The binder covered a sheet surface of holo-[acyl-carrier-protein] synthase from Bacteria division TA06, where exposed hydrophobic side chains were bordered by serines, histidines and the target's N-terminal segment. The binder, an 86-residue miniprotein, met this surface with its own strands and a helix. All structures and binding effects described here were computed, and none was measured in an experiment.

Target sequence: MGNERSPLAQANDNPPGVGIDLVSVRRLEQVIARWGSRFLDRIFTPGEIAFCESRHSKIQSYAARLAAKEALSKALGMGLGPGMRWRDIETVARASGRPVLVCRGTAGSLVAGRTVLLSLSHTDDHAAAVVLIF

Starting binder: DEIEIELDISSNDDKYTFRLRLKFRRNGEREVASATPPVKISPGEKESVLDEVLRAVDHLVEYLSPRFPGLRIRVRLRVSSSSEKD

Folding the sequences together gives this model.
């Protein structure tokens, strides 16, 4: 009975989720230039803004975090909006620079008790985020 | 136990569609799968998008592999053209 066979046993009882999103760095830069802090404050948490503003690749850092929010919403099968707010899905950098997702509100309830994995990548042109939920 | 991460890229006229699938199979049990909705990208963005997605997937594999040493992880890339039906 107490057989620890698989790290995926929980996933079999609750099917895994997967999401991916891509954000154009140039397009995001244009949106930020047009709307400024109103856009940033609506989409990103204060912690995300502080982190991104500290980076040399500022716009790329924002793009990655926007992609992460979209990727999580896709993995959950629920769109961002009145029921699941953008700022409820936060990318948090760790001492090693390894990012994790911290979810609150509706997103937090949907991932409670599950393993959420995030991977980010970017170039000068695009940022990608992949989210797995077990 | 096995996880397969499959990247599926298809072209359709002037658009490229990208889809990521996650399949896992517990020992002797049926495969359970999940997939993203399709993501459309422009032709000019195809190669850079593929590079970014593959990098993100590689990071996930590097994260998972040491934490689940008994887990087999496969990454497959599938590329297809639309309208190539017999």

Each candidate was made by mutating the parent, the best binder up to that point.

## Candidate 1: T36V, E45L, L60A

Binder T36 lay along target V18, G19 and I20, binder E45 hydrogen-bonded to target H126, and the helix residue L60 rested on target L117, S119, V130 and L132. Mutating all three was computed to be unfavorable. No reliable pose emerged, so the loss of polar groups and the loss of hydrophobic bulk both remained possible causes.

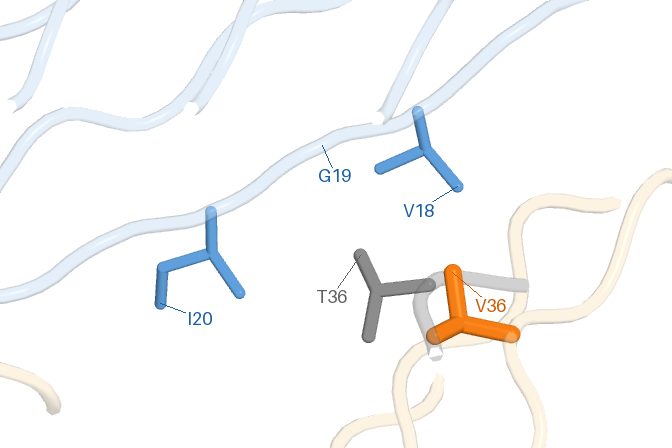
T36V laid onto the parent's pose, with the old side chain gray, the new one orange, and target V18, G19 and I20 blue. Dashes in these pictures mark polar contacts in a single prediction; the text goes by what most predictions agree on, which may be fewer bonds.

## Candidate 2: F18I, V49L, L60F

Binder F18, on the second strand, had no lasting contact. On the helix, V49 touched target L22 and H126, and L60 covered the patch around target V130. Predicted affinity was essentially unchanged, and the parent stayed. Binder I18 made no steady contact, L49 kept only target L22, and F60 retained leucine's partners, suggesting that the patch could accept a ring in this setting.

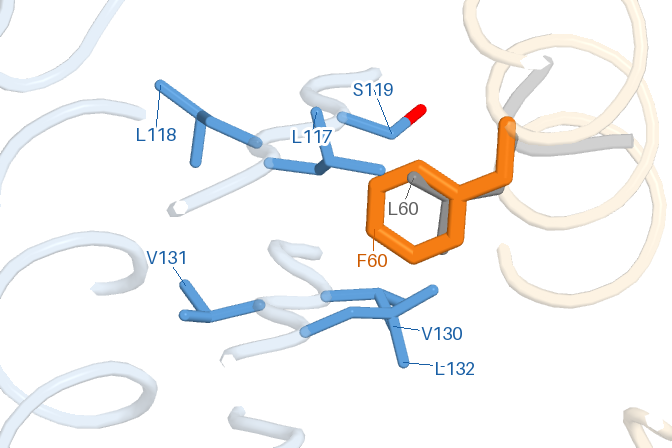
L60F with target L117, S119, V130 and L132.

## Candidate 3: S34M, V53W, L60Y

On the binder's third strand, S34 hydrogen-bonded to the backbone of target P16. On its helix, V53 touched target I20 and L60 occupied the hydrophobic patch. By the model, this candidate was less likely to bind. It could not be placed with confidence, perhaps because three larger side chains crowded the interface.

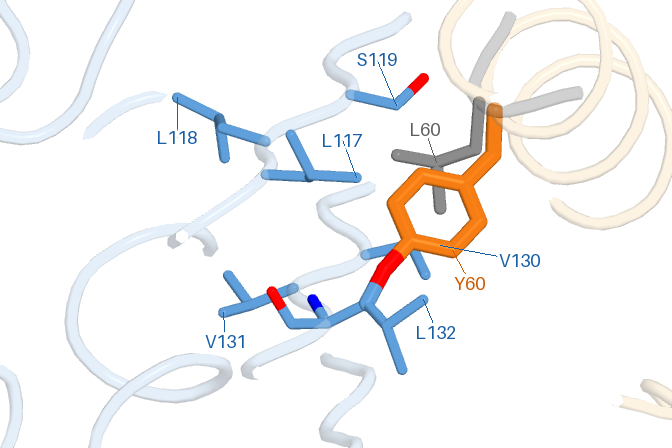
L60Y with target L117, S119, V130 and L132.

## Candidate 4: Y63L

Y63, on the binder's helix, leaned against target L117. Leucine was expected to enhance affinity, and the mutation was carried forward. L63 touched target R98, while binder H59 reached target S119 and binder R26 reached target L8. The smaller side chain may have let the helix settle more closely against the sheet.

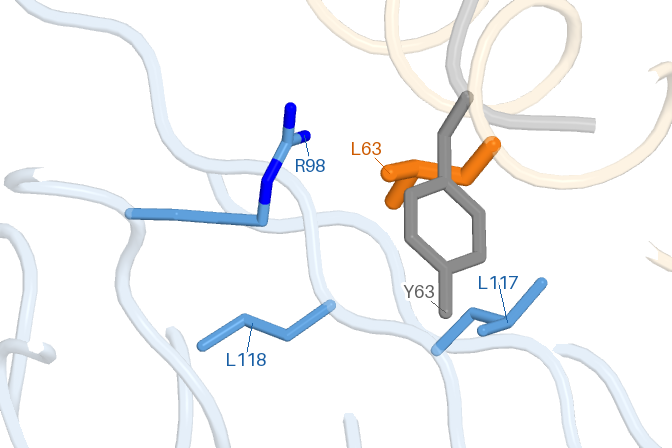
Y63L with target R98, L117 and L118.

## Candidate 5: A35S

Binder A35, on the third strand, only grazed target V18. Serine was computed to be strongly favorable, and this candidate became the parent. The backbone of S35 hydrogen-bonded to target K74, binder V32 and S34 gained contact with target V18, and binder F18 reached target L22. Since the new bond used the backbone, serine probably helped indirectly, by changing how the strand lay.

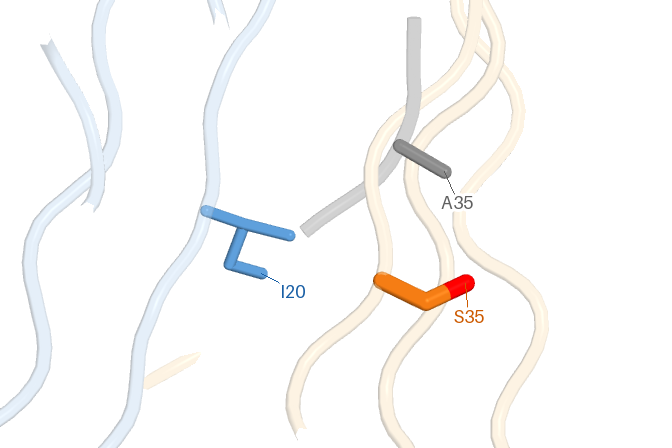
A35S near target I20, with the old binder laid onto the new pose.

## Candidate 6: V39I, R55D, L64V

Binder V39, on the third strand, touched target L22. On the helix, R55 had no stable partner and L64 met target L117 and F134. Together, the mutations were expected to reduce affinity greatly. Yet I39 spread across target I20, D21 and L22, V64 kept leucine's partners, and D55 brushed target S119 and S121. These contacts did not single out a cause.

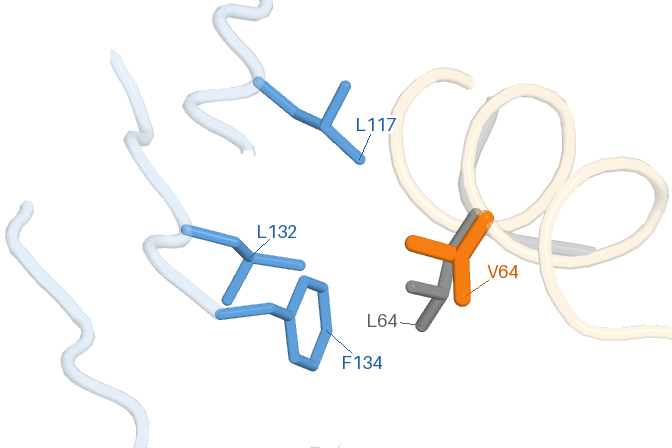
L64V with target L117, L132 and F134.

## Candidate 7: R55D

Here the helix arginine, which lacked a steady target contact, was mutated alone. The model made this candidate far less likely to bind, so R55D could have accounted for the previous result. D55 scarcely reached target S119 and S121. The charge reversal, or aspartate's poor fit to helices, may have mattered more than direct contact.

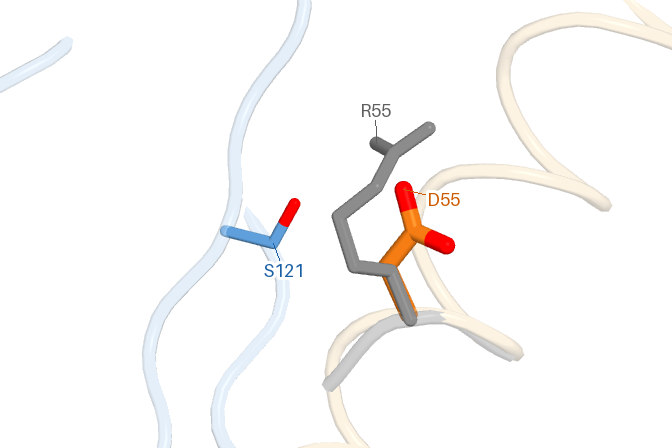
R55D near target S121.

## Candidate 8: T36V

In this parent, binder T36 lay against target I20, D21 and L22. Valine was computed to be highly unfavorable. It kept the same neighbors, but the backbone hydrogen bond from binder K40 to target H126 disappeared, as did the bond from binder D1 to target S6. Because the two side chains are similar in shape, threonine's hydroxyl probably helped position the strand.

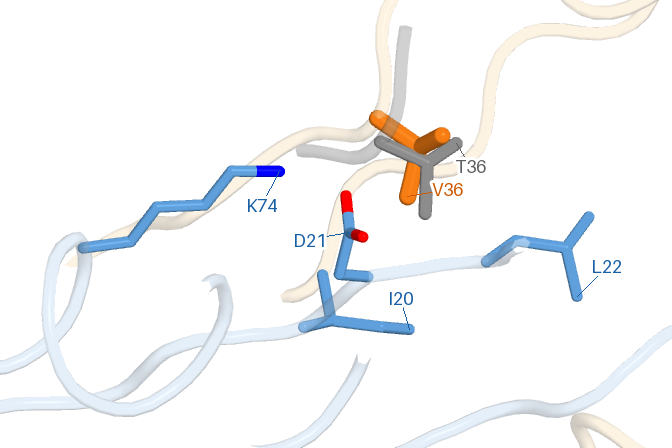
T36V with target I20, D21, L22 and K74.

## Candidate 9: L7F, L60F, F68T

Binder L7, on the first strand, skimmed target I20, binder L60 filled its usual patch, and the loop residue F68 touched target P7 and F134. A large reduction in affinity was expected, and no dependable pose was found. L60F had been tolerated in candidate 2, which cast suspicion on L7F or F68T, although the background had since changed.

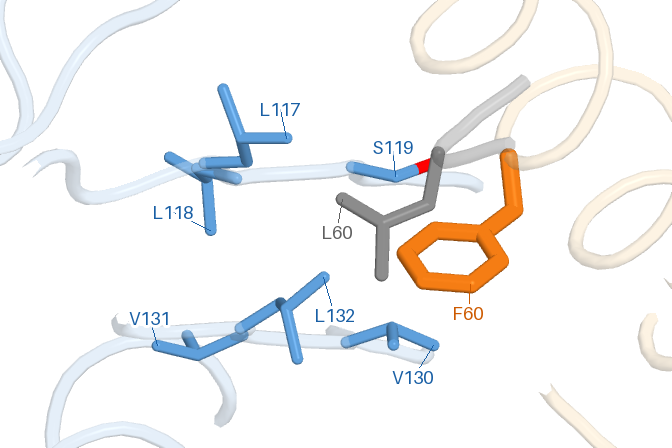
L60F beside target L117, S119, V130 and L132.

## Candidate 10: D1Y, S35V, H59S

Binder D1 hydrogen-bonded to target S6, the backbone of binder S35 to target K74, and the helix residue H59 to target S119. This combination was much less likely to bind, by the model. The pose shifted and those bonds were lost, with Y1 moving onto target F134. Their loss plausibly contributed, but no single mutation could be blamed.

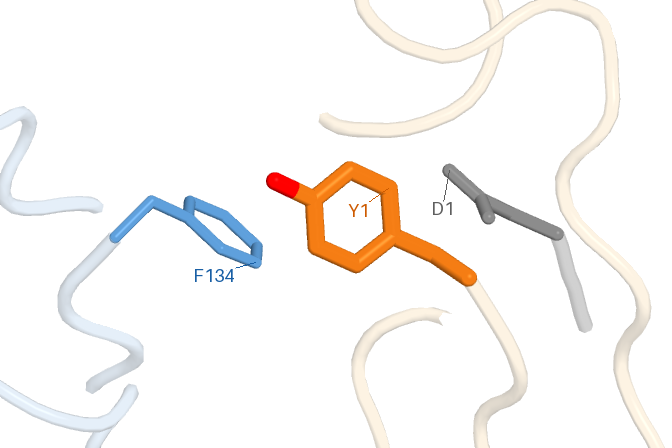
D1Y near target F134, with the old binder laid onto the new pose.

## Candidate 11: L20W, F24L, R26K

On the binder's second strand, L20 touched target V18 and I20, and F24 touched target L8 and P16. In the following loop, R26 bonded to the backbone of target D13. The set was computed to be unfavorable. W20 added contacts, including a hydrogen bond to the backbone of target G19, but L24 and K26 disengaged, which may have outweighed that gain.

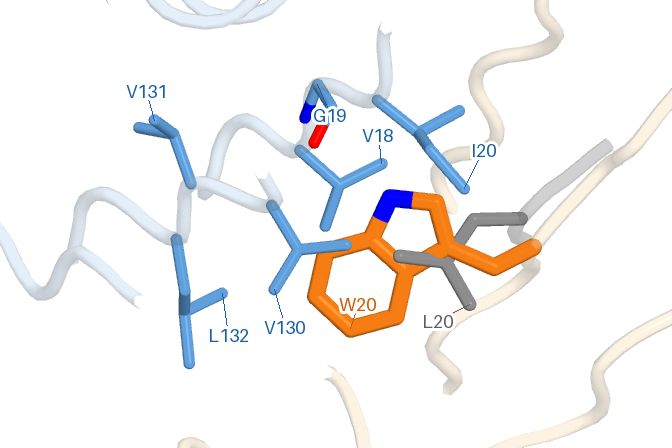
L20W with target V18, G19, I20 and V131.

## Candidate 12: L60A

Binder L60 spanned target L117, L118, S119, V130 and L132. Shortening it to alanine was expected to reduce affinity sharply. No convincing pose remained, probably because a methyl group could not cover the hydrophobic surface that leucine had buried.

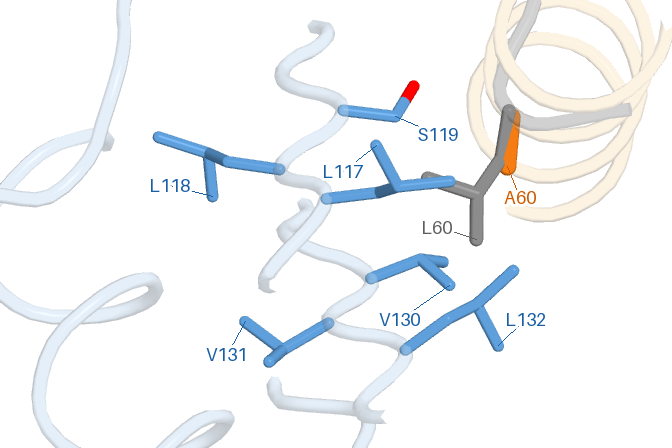
L60A with target L117, L118, S119, V130 and L132.

## Candidate 13: F24R

The ring of binder F24 sat against target L8 and P16. With arginine there, the model judged binding far less likely. R24 kept only target P16, the pose shifted, and binder D1 left target S6 and L8. A charged side chain apparently suited this nonpolar site poorly.

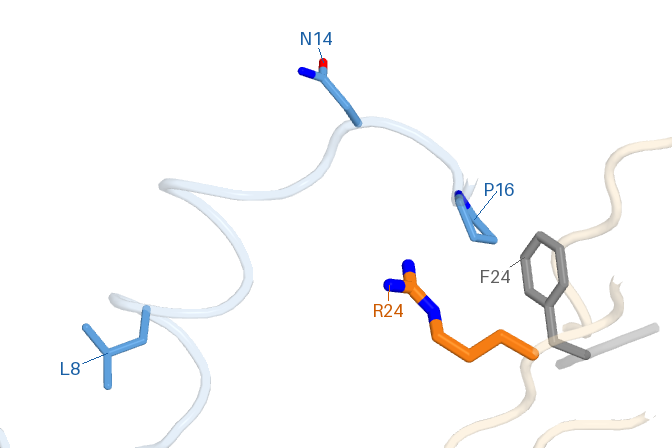
F24R with target L8, N14 and P16.

## Candidate 14: A56D

Binder A56, on the helix, lay close enough for its backbone to hydrogen-bond to target S119. Aspartate was computed to be very unfavorable, and the binder's placement became uncertain. So close an approach probably left little room for a larger, charged group.

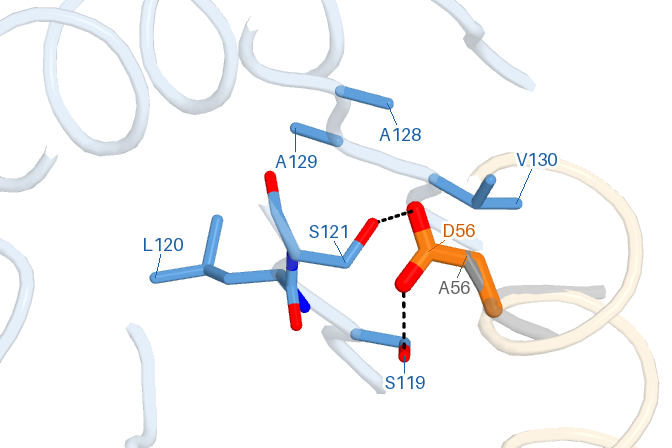
A56D with target S119, S121, A128 and V130.

## Candidate 15: S34L

Binder S34 lay on target V18 and G19 and hydrogen-bonded to the backbone of target I20. Affinity was expected to fall steeply with leucine. L34 gave up those contacts and touched target K74 instead, suggesting that the site required a small residue able to approach the target's backbone.

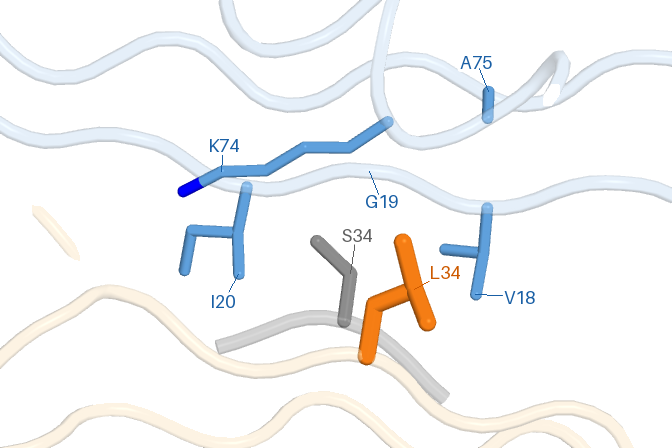
S34L with target V18, G19, I20 and K74.

## Candidate 16: R25E

Binder R25, on the second strand, made only glancing contact with target L8. Glutamate made binding much less likely, by the model. E25 touched the target just as lightly, so local contacts did not explain the result. As with R55D, charge may have acted at a distance.

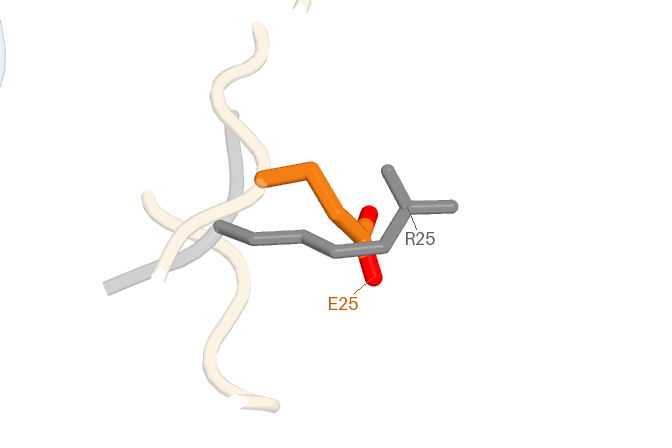
R25E, with no target residue close enough to be drawn.

## Candidate 17: V32A

Binder V32, on the third strand, rested on target V18. Alanine was computed to be strongly unfavorable and gave no trustworthy pose. Both valine's hydrophobic bulk and its preference for strands may have been needed.

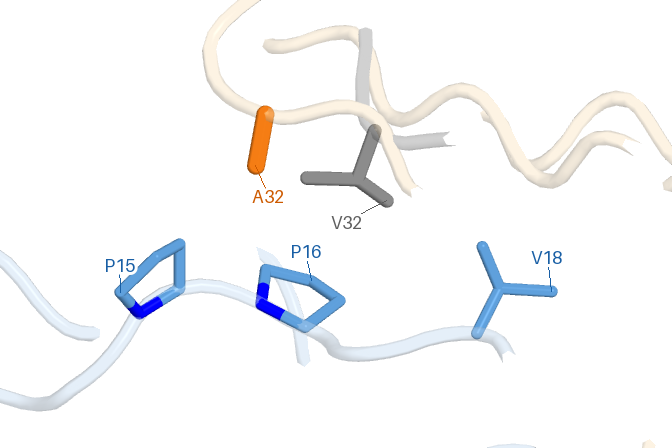
V32A laid onto the parent's pose, with target P15, P16 and V18.

## Candidate 18: K40R, E45D, R67H

The backbone of binder K40 bonded to target H126. On the helix, E45 sat near the like-charged target D125, and R67 lay on target T115 and L117. These mutations were expected to reduce affinity substantially. In a shifted pose, R40 lost contact, D45 met target H126, and H67 moved to target F134. Their individual effects could not be separated.

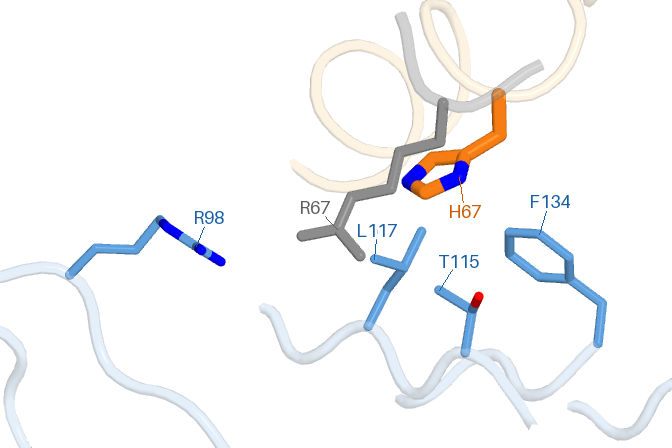
R67H with target R98, T115, L117 and F134.

## Candidate 19: N27G, P37S, V39I

The binder's loop residue N27 had no regular partner. On the third strand, P37 hardly reached target D21 and K74, and V39 touched target L22. This candidate was more likely to bind, by the model, and all three mutations were kept. S37 met target I20 and D21 and hydrogen-bonded to the backbone of target L22, I39 touched target L22 and H126, and G27 stayed free. Replacing proline may have improved pairing with the target's strand, although that mutation was never tested alone.

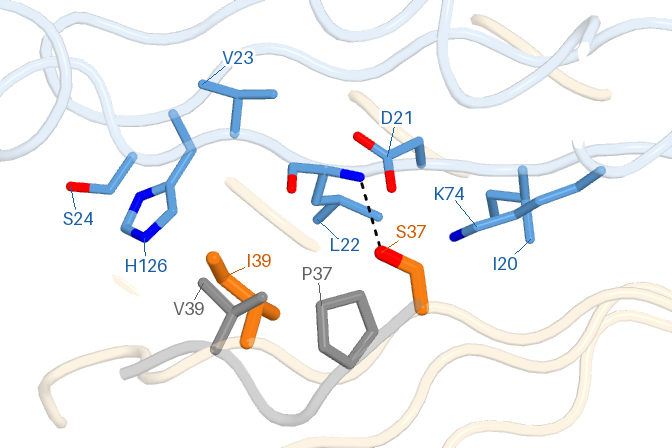
P37S and V39I with target I20, D21, L22 and H126.

## The resulting design

Candidate 19 was the best overall, carrying N27G, A35S, P37S, V39I and Y63L. Its interface was confidently predicted, and by the model it was far more likely to bind than the starting design.

Final binder: DEIEIELDISSNDDKYTFRLRLKFRRGGEREVASSTSPIKISPGEKESVLDEVLRAVDHLVELLSPRFPGLRIRVRLRVSSSSEKD

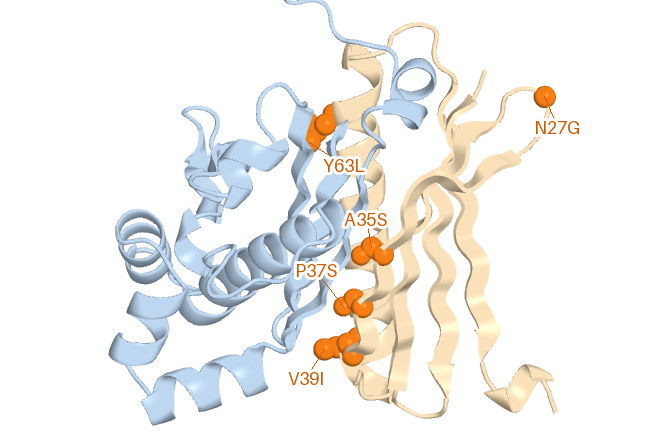
The final complex, with the target pale blue, the binder pale orange, and side chains that differ from the start as orange spheres.

The predictions favored small hydroxyl-bearing residues at binder positions 34 to 37, running close along the target strand from V18 to L22. In the final pose these contacts had slid by about one residue: binder S35 and S37 bonded to the backbones of target I20 and L22, and the backbone of binder T36 bonded to target K74.

Around that strand, the predictions favored hydrophobic support: binder L60 on target L117, V130 and L132, binder F24 on target P7, L8 and P16, and binder V32 on target P16. On the binder's helix, they preferred alanine to aspartate at position 56 and leucine to tyrosine at 63. They argued against trimming binder V32 or L60 to alanine, putting a charge at 24 or 56, making 34 or 36 nonpolar, and turning binder R25 or R55 acidic, even though those arginines had little contact with the target.